Side-chain edits in a minibinder against the sigma factor SigV

Burying a hydrophobic surface is complicated when charges of both signs lie around it, because a helix that covers the nonpolar groups also brings its own charged side chains close to those of its partner. The site considered here, on the RNA polymerase sigma factor SigV from Bacilli, posed this problem: its leucines and aromatic rings were interspersed with lysines, arginines and carboxylates. The structures and binding outcomes described below were all predicted computationally, and none was measured.

Target sequence: MDSLEMSQLAIAGDEEAFLALMQLHKEALLRTAFAFLKDEHSALEALQETTYRAYMKIHTVKNPAYLKTWLIRIMMNYCQDQLKTNKRLVMDGRANEAGTTSNFEQLELAEALASLNEKEQQLIYLKYFQDIKIKDIAALEKVPEGTIKSRLHKTLRTLRRHFEGKGEMDHV

Starting binder sequence: MSEEEADEEFEELFEIMEELDDKLESALERFDADDEESLEEIEEIFRMLFKARSALERIFIRRQ

The binder had 64 residues and met the target with two helices and the loop between them. Each variant was made from, and compared with, the best design up to that point, called the incumbent.

1. Glu43Asp, in the binder's second helix, reduced predicted binding. Glu43 had formed a salt bridge with target Lys127 and rested against Tyr128, with the target's like-charged Asp131 nearby. The variant could not be placed reliably on the target, so its contacts were unknown. Aspartate keeps the charge but is one methylene shorter, which suggested that reach mattered here.

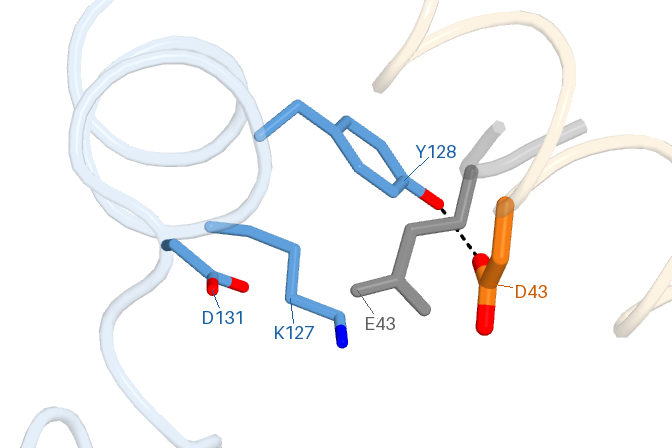
Glu43Asp near target Lys127, Tyr128 and Asp131, with the old side chain in gray, the new one in orange and target residues in blue. In every panel, a dashed line is a polar contact in that particular model; a bond that most other predictions lack is treated as absent in the text.

2. Glu43Leu came out far behind in the prediction, and no dependable binding geometry emerged. Leucine could in principle lie against target Tyr128 and would not repel Asp131, but it has nothing to offer Lys127. The polar interaction was probably worth more than either advantage.

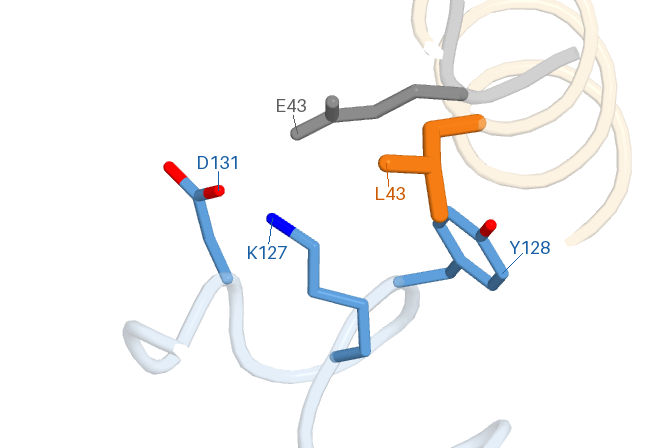
Glu43Leu laid onto the earlier design's pose, beside target Lys127, Tyr128 and Asp131.

3. With Phe46Leu, predicted binding was reduced. The binder's Phe46, on the second helix, had been in contact with target Ile124, Tyr128 and Leu159, whereas the variant's position remained uncertain. Leucine is also hydrophobic, so the loss plausibly reflected its smaller volume and lack of a flat ring face.

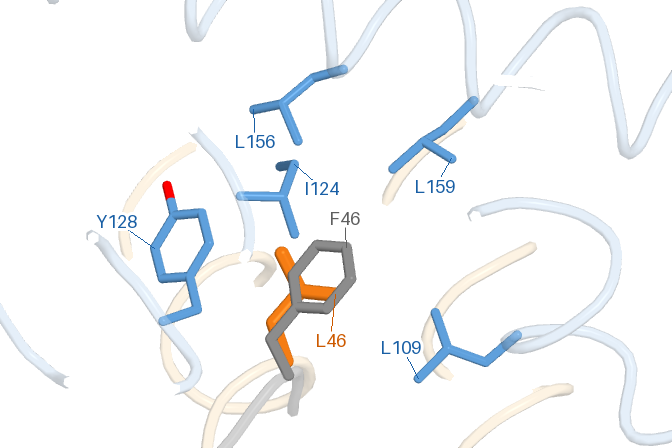
Phe46Leu among target Leu109, Ile124, Tyr128, Leu156 and Leu159.

4. Phe50Leu greatly reduced predicted binding. One helical turn beyond position 46, the binder's Phe50 had occupied a pocket lined by target Leu113, Ile124, Tyr125, Tyr128 and Phe129. No trustworthy complex was obtained with leucine, which would be expected to underfill the pocket and forfeit its ring-to-ring interactions.

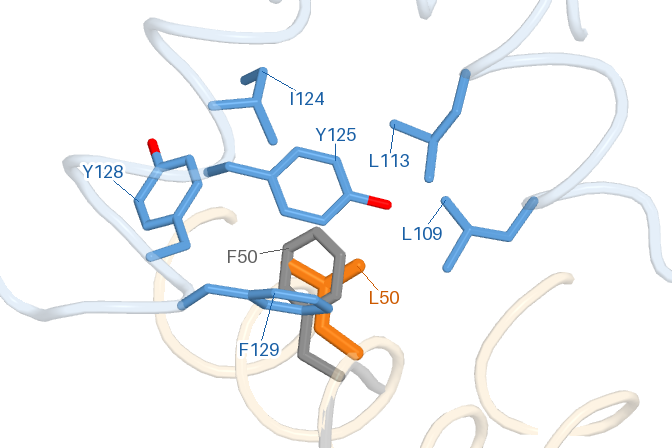
Phe50Leu with target Leu113, Ile124, Tyr125, Tyr128 and Phe129.

5. Leu28Phe, Ile42Asn, Glu43Leu and Phe46Asp together came out far behind in the prediction, without a settled binding mode. Binder Leu28, on the first helix, had nestled among target Leu156, Leu159, Arg160 and Phe163, and binder Ile42 had also touched Leu156. The variant enlarged the former, put polar groups at the hydrophobic positions 42 and 46, and removed the salt bridge to target Lys127. Glu43Leu had been very unfavorable alone, so the added effect of the others could not be judged.

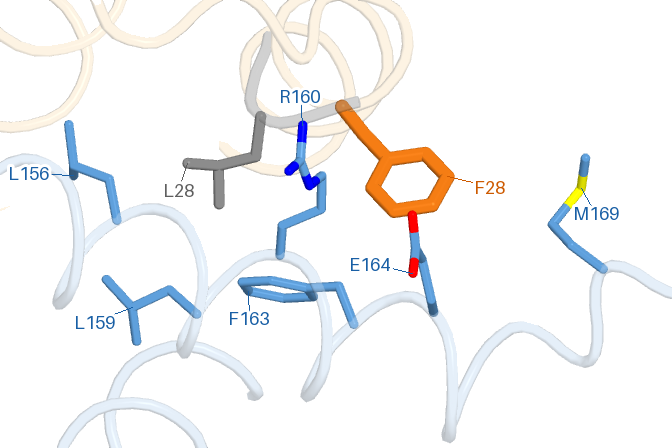
Leu28Phe laid onto the earlier design's pose, near target Leu156, Leu159, Arg160 and Phe163.

6. For Glu25Gln, Leu28Ala, Glu43Lys and Glu57Gln in combination, predicted binding was sharply reduced, and the model could not locate the binder with confidence. Neutralizing binder Glu25 should have eased repulsion from target Glu108, while glutamine at 57 preserved the size of a side chain lying against target Phe34 and Phe104. However, alanine would leave most of the Leu28 site empty, and lysine at 43 would face the positive target Lys127. These were likely liabilities, although neither was isolated.

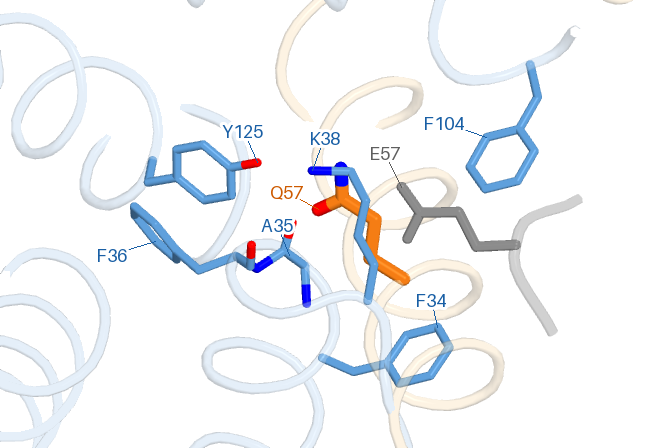
Glu57Gln laid onto the earlier design's pose, near target Phe34, Lys38 and Phe104.

7. The variant with Glu25Lys, Leu39Met, Ser54Tyr and Glu57Asp came out ahead in the prediction and became the incumbent. Binder Lys25 formed a salt bridge with target Glu108 where there had been like charges, and it stayed against Phe163. On the second helix, Met39 settled onto target Leu156, which leucine had only grazed. Tyr54 reached target Arg31 and Phe34, whereas serine had merely brushed Phe129. Asp57 kept target Phe34 and exchanged Phe104 for Lys38. Elsewhere, binder Asp21 gained a hydrogen bond to the backbone of target Leu109, while binder Phe31, Phe46 and Phe60 lost touch with target His153, Ile124 and Phe104, respectively. Better charge pairing and wider coverage could both have helped, but no single edit could be credited.

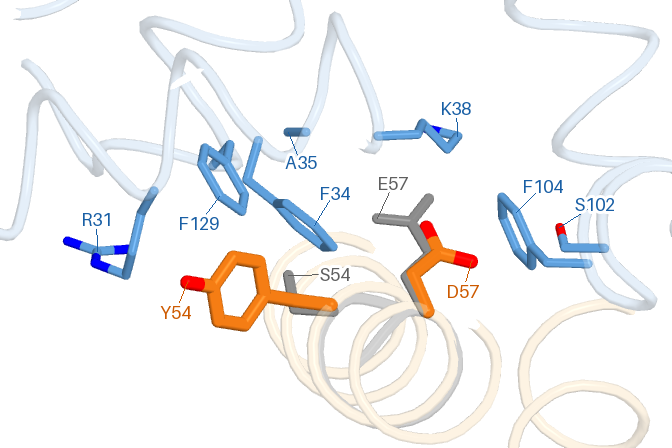
Glu57Asp and Ser54Tyr with target Arg31, Phe34, Lys38, Phe104 and Phe129.

8. Phe50Leu, now made in the new incumbent, again came out far behind in the prediction. The phenylalanine had still filled the pocket formed by target Leu113, Ile124, Tyr125, Tyr128 and Phe129, and without it the placement was again unreliable. The recent gains elsewhere evidently could not compensate for this ring.

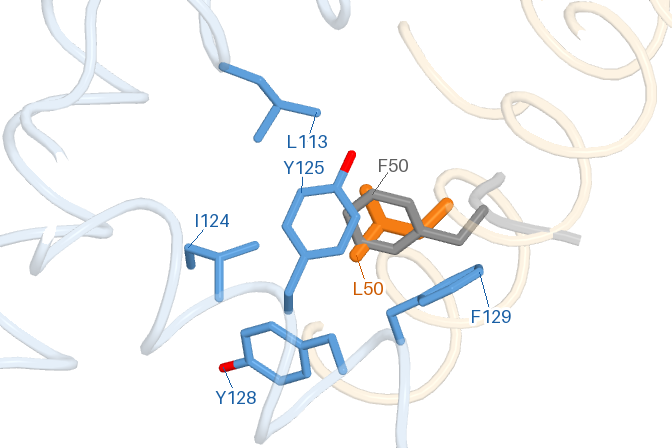
Phe50Leu surrounded by target Leu113, Ile124, Tyr125, Tyr128 and Phe129.

9. Combining Glu43Asp, Phe46Arg, Phe50Tyr and Phe60Leu reduced predicted binding by a wide margin and left the complex poorly defined. Arginine brought a charge to the position facing target Tyr128 and Leu159, and tyrosine added a hydroxyl to the ring in the aromatic pocket. Binder Phe60 had lain against target Thr101 and Ser102. Burying polar groups may have been costly, but the variant also carried the previously unfavorable Glu43Asp, and the causes could not be separated.

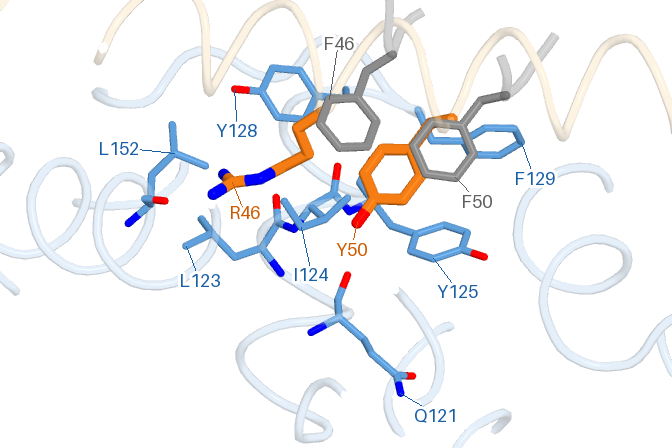
Phe50Tyr and Phe46Arg laid onto the earlier design's pose, near target Ile124, Tyr125, Tyr128 and Phe129.

10. Arg53Gln improved predicted binding and was carried forward. On the binder's second helix, Arg53 had touched target Phe104 but held its positive charge close to Lys38. Glutamine made only glancing contact with target Phe104 and Leu107, so relief of repulsion was a likelier explanation than better packing. Binder Leu24 and Met39 gained contact with target Phe163 and His153, respectively, while binder Met17 left target Leu107 and Asp21 lost its hydrogen bond to the target backbone.

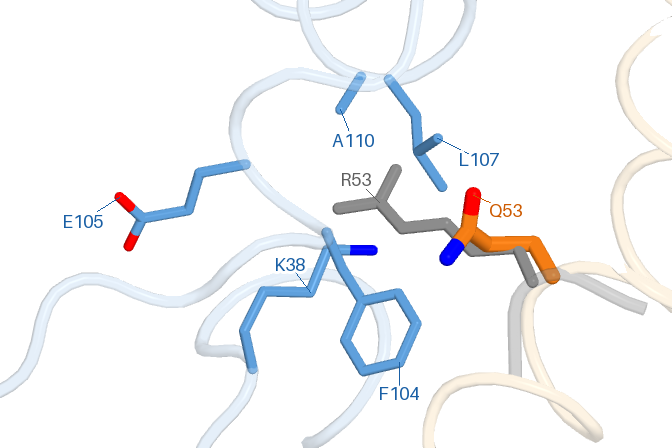
Arg53Gln near target Lys38, Phe104 and Leu107.

11. Ile42Val came out behind in the prediction. Both side chains touched target Leu156 from the binder's second helix, so the contacts did not explain the difference. Valine has one carbon fewer and may simply have fitted less snugly.

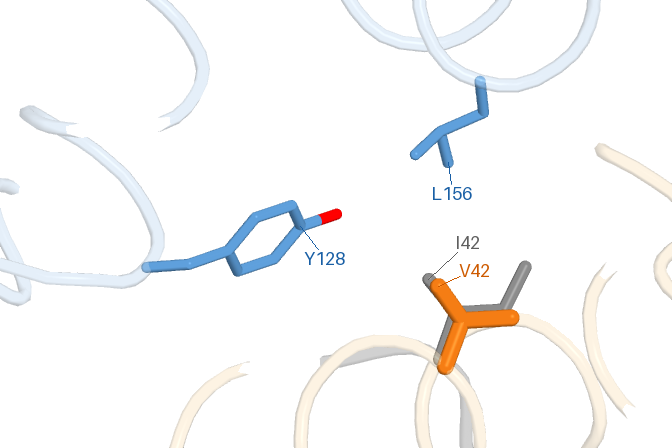
Ile42Val beside target Tyr128 and Leu156.

12. Predicted binding was reduced by Glu43Gln. Glutamine stayed against target Tyr128 and no longer set a negative charge near Asp131, but the salt bridge to target Lys127 became a neutral hydrogen bond. Read with the aspartate and leucine variants, this implied that the position favored both the charge and the length of glutamate.

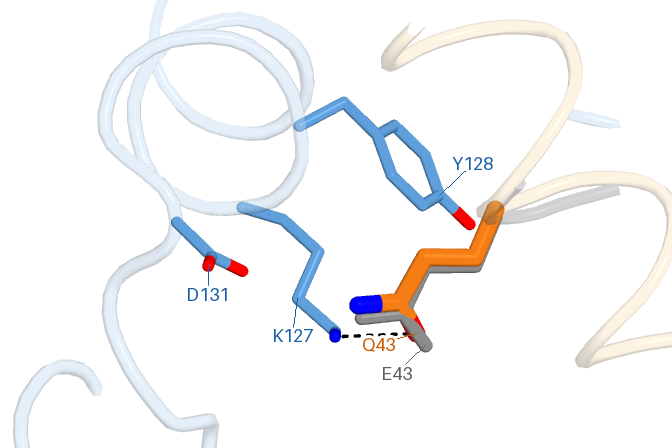
Glu43Gln with target Lys127, Tyr128 and Asp131.

13. Gln53Val came out behind in the prediction. Valine made fuller contact with target Phe104, and binder Met17 and Asp21 reached target Leu107. In exchange, binder Leu56 lost target Phe104 and binder Leu24 lost target Phe163. Removing the positive charge was therefore probably not the only consideration at position 53. A β-branched side chain, less suited to a helix than glutamine, may have disturbed the surrounding fit.

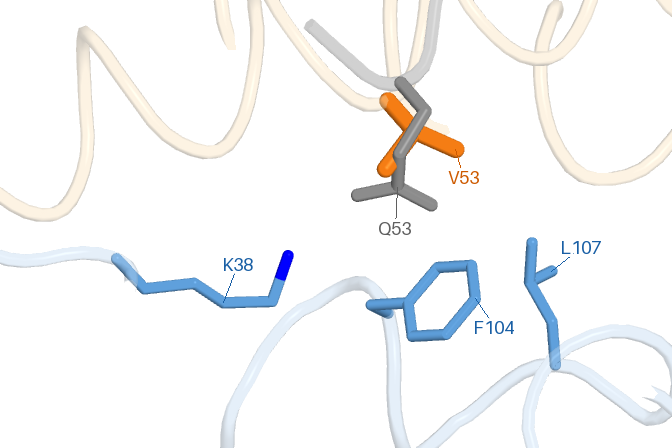
Gln53Val near target Lys38, Phe104 and Leu107.

14. Phe31Tyr, in the binder's loop, reduced predicted binding. The phenylalanine had lain against target Leu156 and Arg157. Tyrosine kept Leu156 and both touched and hydrogen-bonded to target His153, but it lost Arg157; binder Met17 also regained target Leu107. The new bond may not have repaid the lost contact and the cost of taking a hydroxyl out of water.

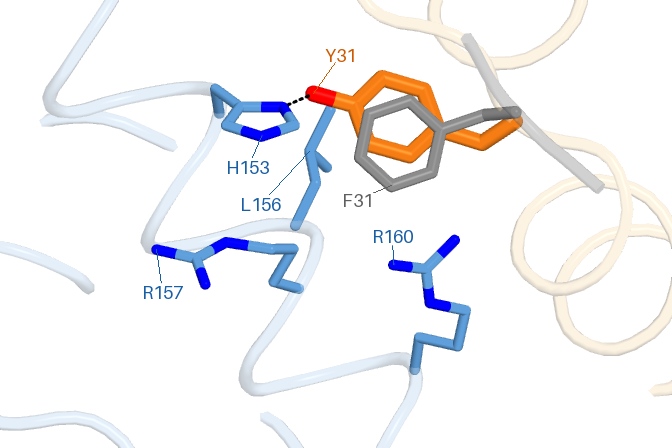
Phe31Tyr among target His153, Leu156, Arg157 and Arg160.

15. With Tyr54Asp, the design came out behind in the prediction. Tyr54 had by then spanned target Arg31, Phe34 and Phe129. Aspartate formed a salt bridge with Arg31 and retained Phe129, but gave up Phe34. Binder Asp57 also lost its salt bridge to target Lys38, and binder Phe46 lost target Leu159, although binder Met17 met target Leu107. The broad ring appeared more useful here than an ion pair.

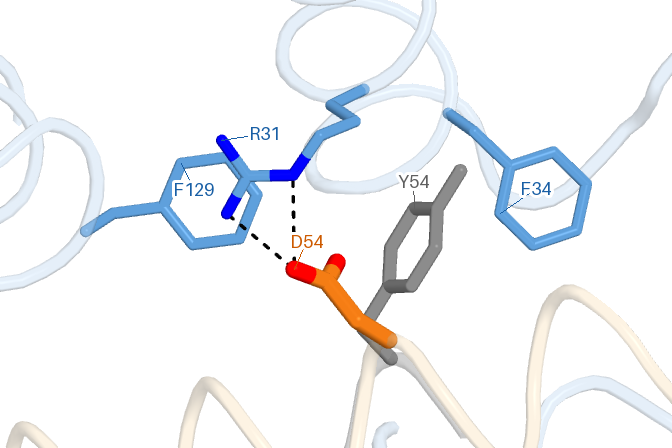
Tyr54Asp with target Arg31, Phe34 and Phe129.

16. Phe31Asp reduced predicted binding severely, and no credible arrangement of the two chains was found. Target Arg157 and Arg160 might seem to invite a carboxylate, but aspartate could not cover Leu156 as the ring had. Together with the tyrosine variant, this pointed to a preference for nonpolar bulk in the binder's loop.

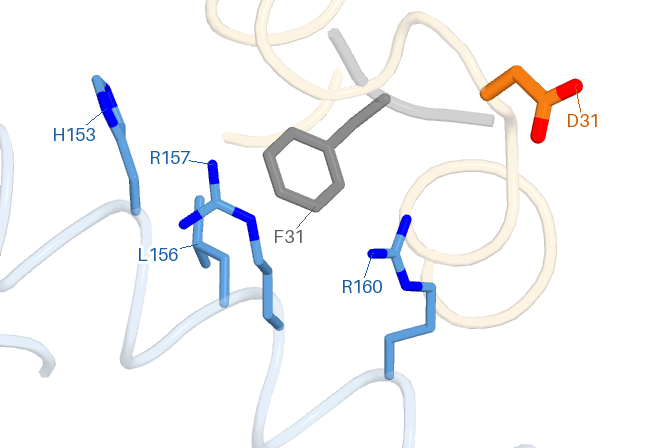
Phe31Asp laid onto the earlier design's pose, near target His153, Leu156, Arg157 and Arg160.

17. Asp21His, Leu24Met, Leu28Phe and Ile61Asn jointly came out far behind in the prediction. Binder His21 stayed against target Glu108 without the former repulsion, Met24 kept target Phe163, and Asn61 presented a polar group to target Phe34. Binder Phe28 retained target Leu159, Phe163 and Arg160, including a backbone hydrogen bond to the last, but lost Leu156. Binder Phe46 picked up that leucine, while binder Phe31 left target Arg157. Binder Arg47 now approached the like-charged target Lys127, although binder Glu43 was no longer close to target Asp131. An oversized residue at 28 may have shifted the fit, but the edits were not tested separately.

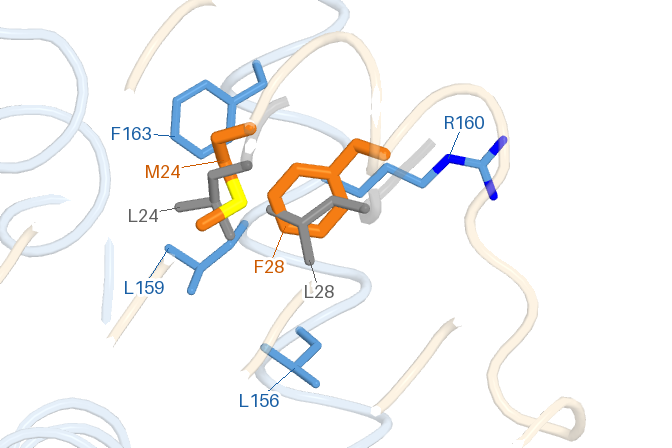
Leu28Phe and Leu24Met beside target Leu156, Leu159, Arg160 and Phe163.

18. Asp21Thr improved predicted binding and gave a new incumbent. On the binder's first helix, Asp21 had pressed its negative charge against target Glu108, whereas the neutral threonine touched target Phe163. Trading repulsion for a modest nonpolar contact was a plausible source of the gain, even though binder Asp22 now lay near Glu108.

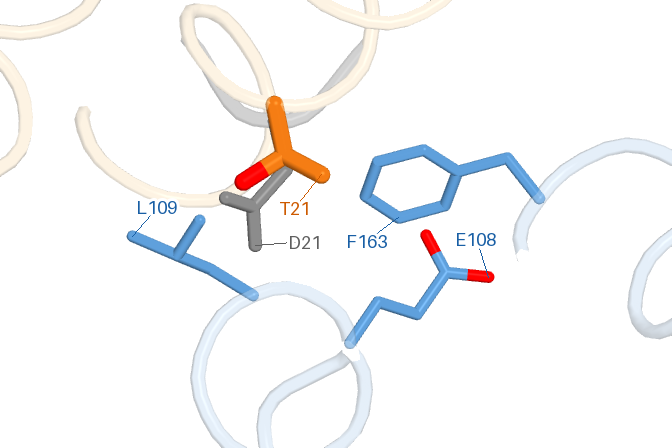
Asp21Thr with target Glu108, Leu109 and Phe163.

That variant was the best design overall. It carried Asp21Thr, Glu25Lys, Leu39Met, Arg53Gln, Ser54Tyr and Glu57Asp, had a confidently modelled interface, and came out far ahead of the starting binder in the prediction.

Final binder sequence: MSEEEADEEFEELFEIMEELTDKLKSALERFDADDEESMEEIEEIFRMLFKAQYALDRIFIRRQ

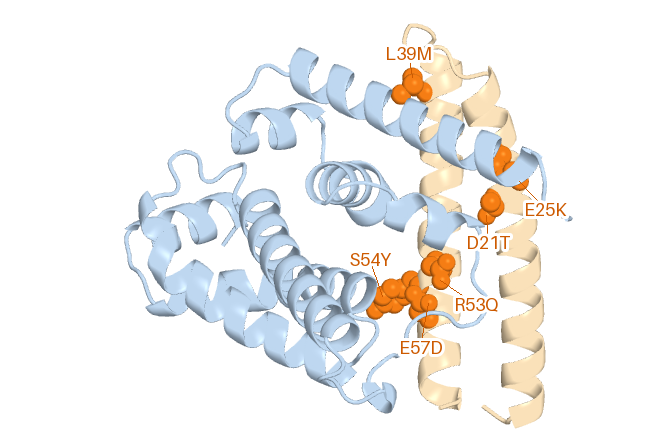
The final complex, with the target in pale blue, the binder in pale orange and the side chains that differ from the start as orange spheres.

For this target, the predictions favored a hydrophobic core built on binder Phe50, in the pocket around target Tyr125, Tyr128 and Phe129, and binder Phe46, against target Tyr128 and Leu159. Binder Phe31 and Ile42 covered target Leu156 and were preferred to the replacements tried. Leu28 lay beside them, although it was only ever changed alongside other residues. At position 54, tyrosine across target Arg31, Phe34 and Phe129 was favored over aspartate.

Around that core, the predictions favored glutamate at binder position 43 for target Lys127, neutral glutamine at 53 near target Lys38, and threonine instead of aspartate at 21 near target Glu108. Binder Lys25 and Asp57 paired with target Glu108 and Lys38, and binder Met39 added coverage of target His153 and Leu156, but these arrived together and their individual value remained uncertain. The changes to avoid, on this computed evidence, were shrinking the core side chains, shortening or neutralizing Glu43, introducing unpaired like charges near the target's, and giving up nonpolar contact for a new hydrogen bond or salt bridge.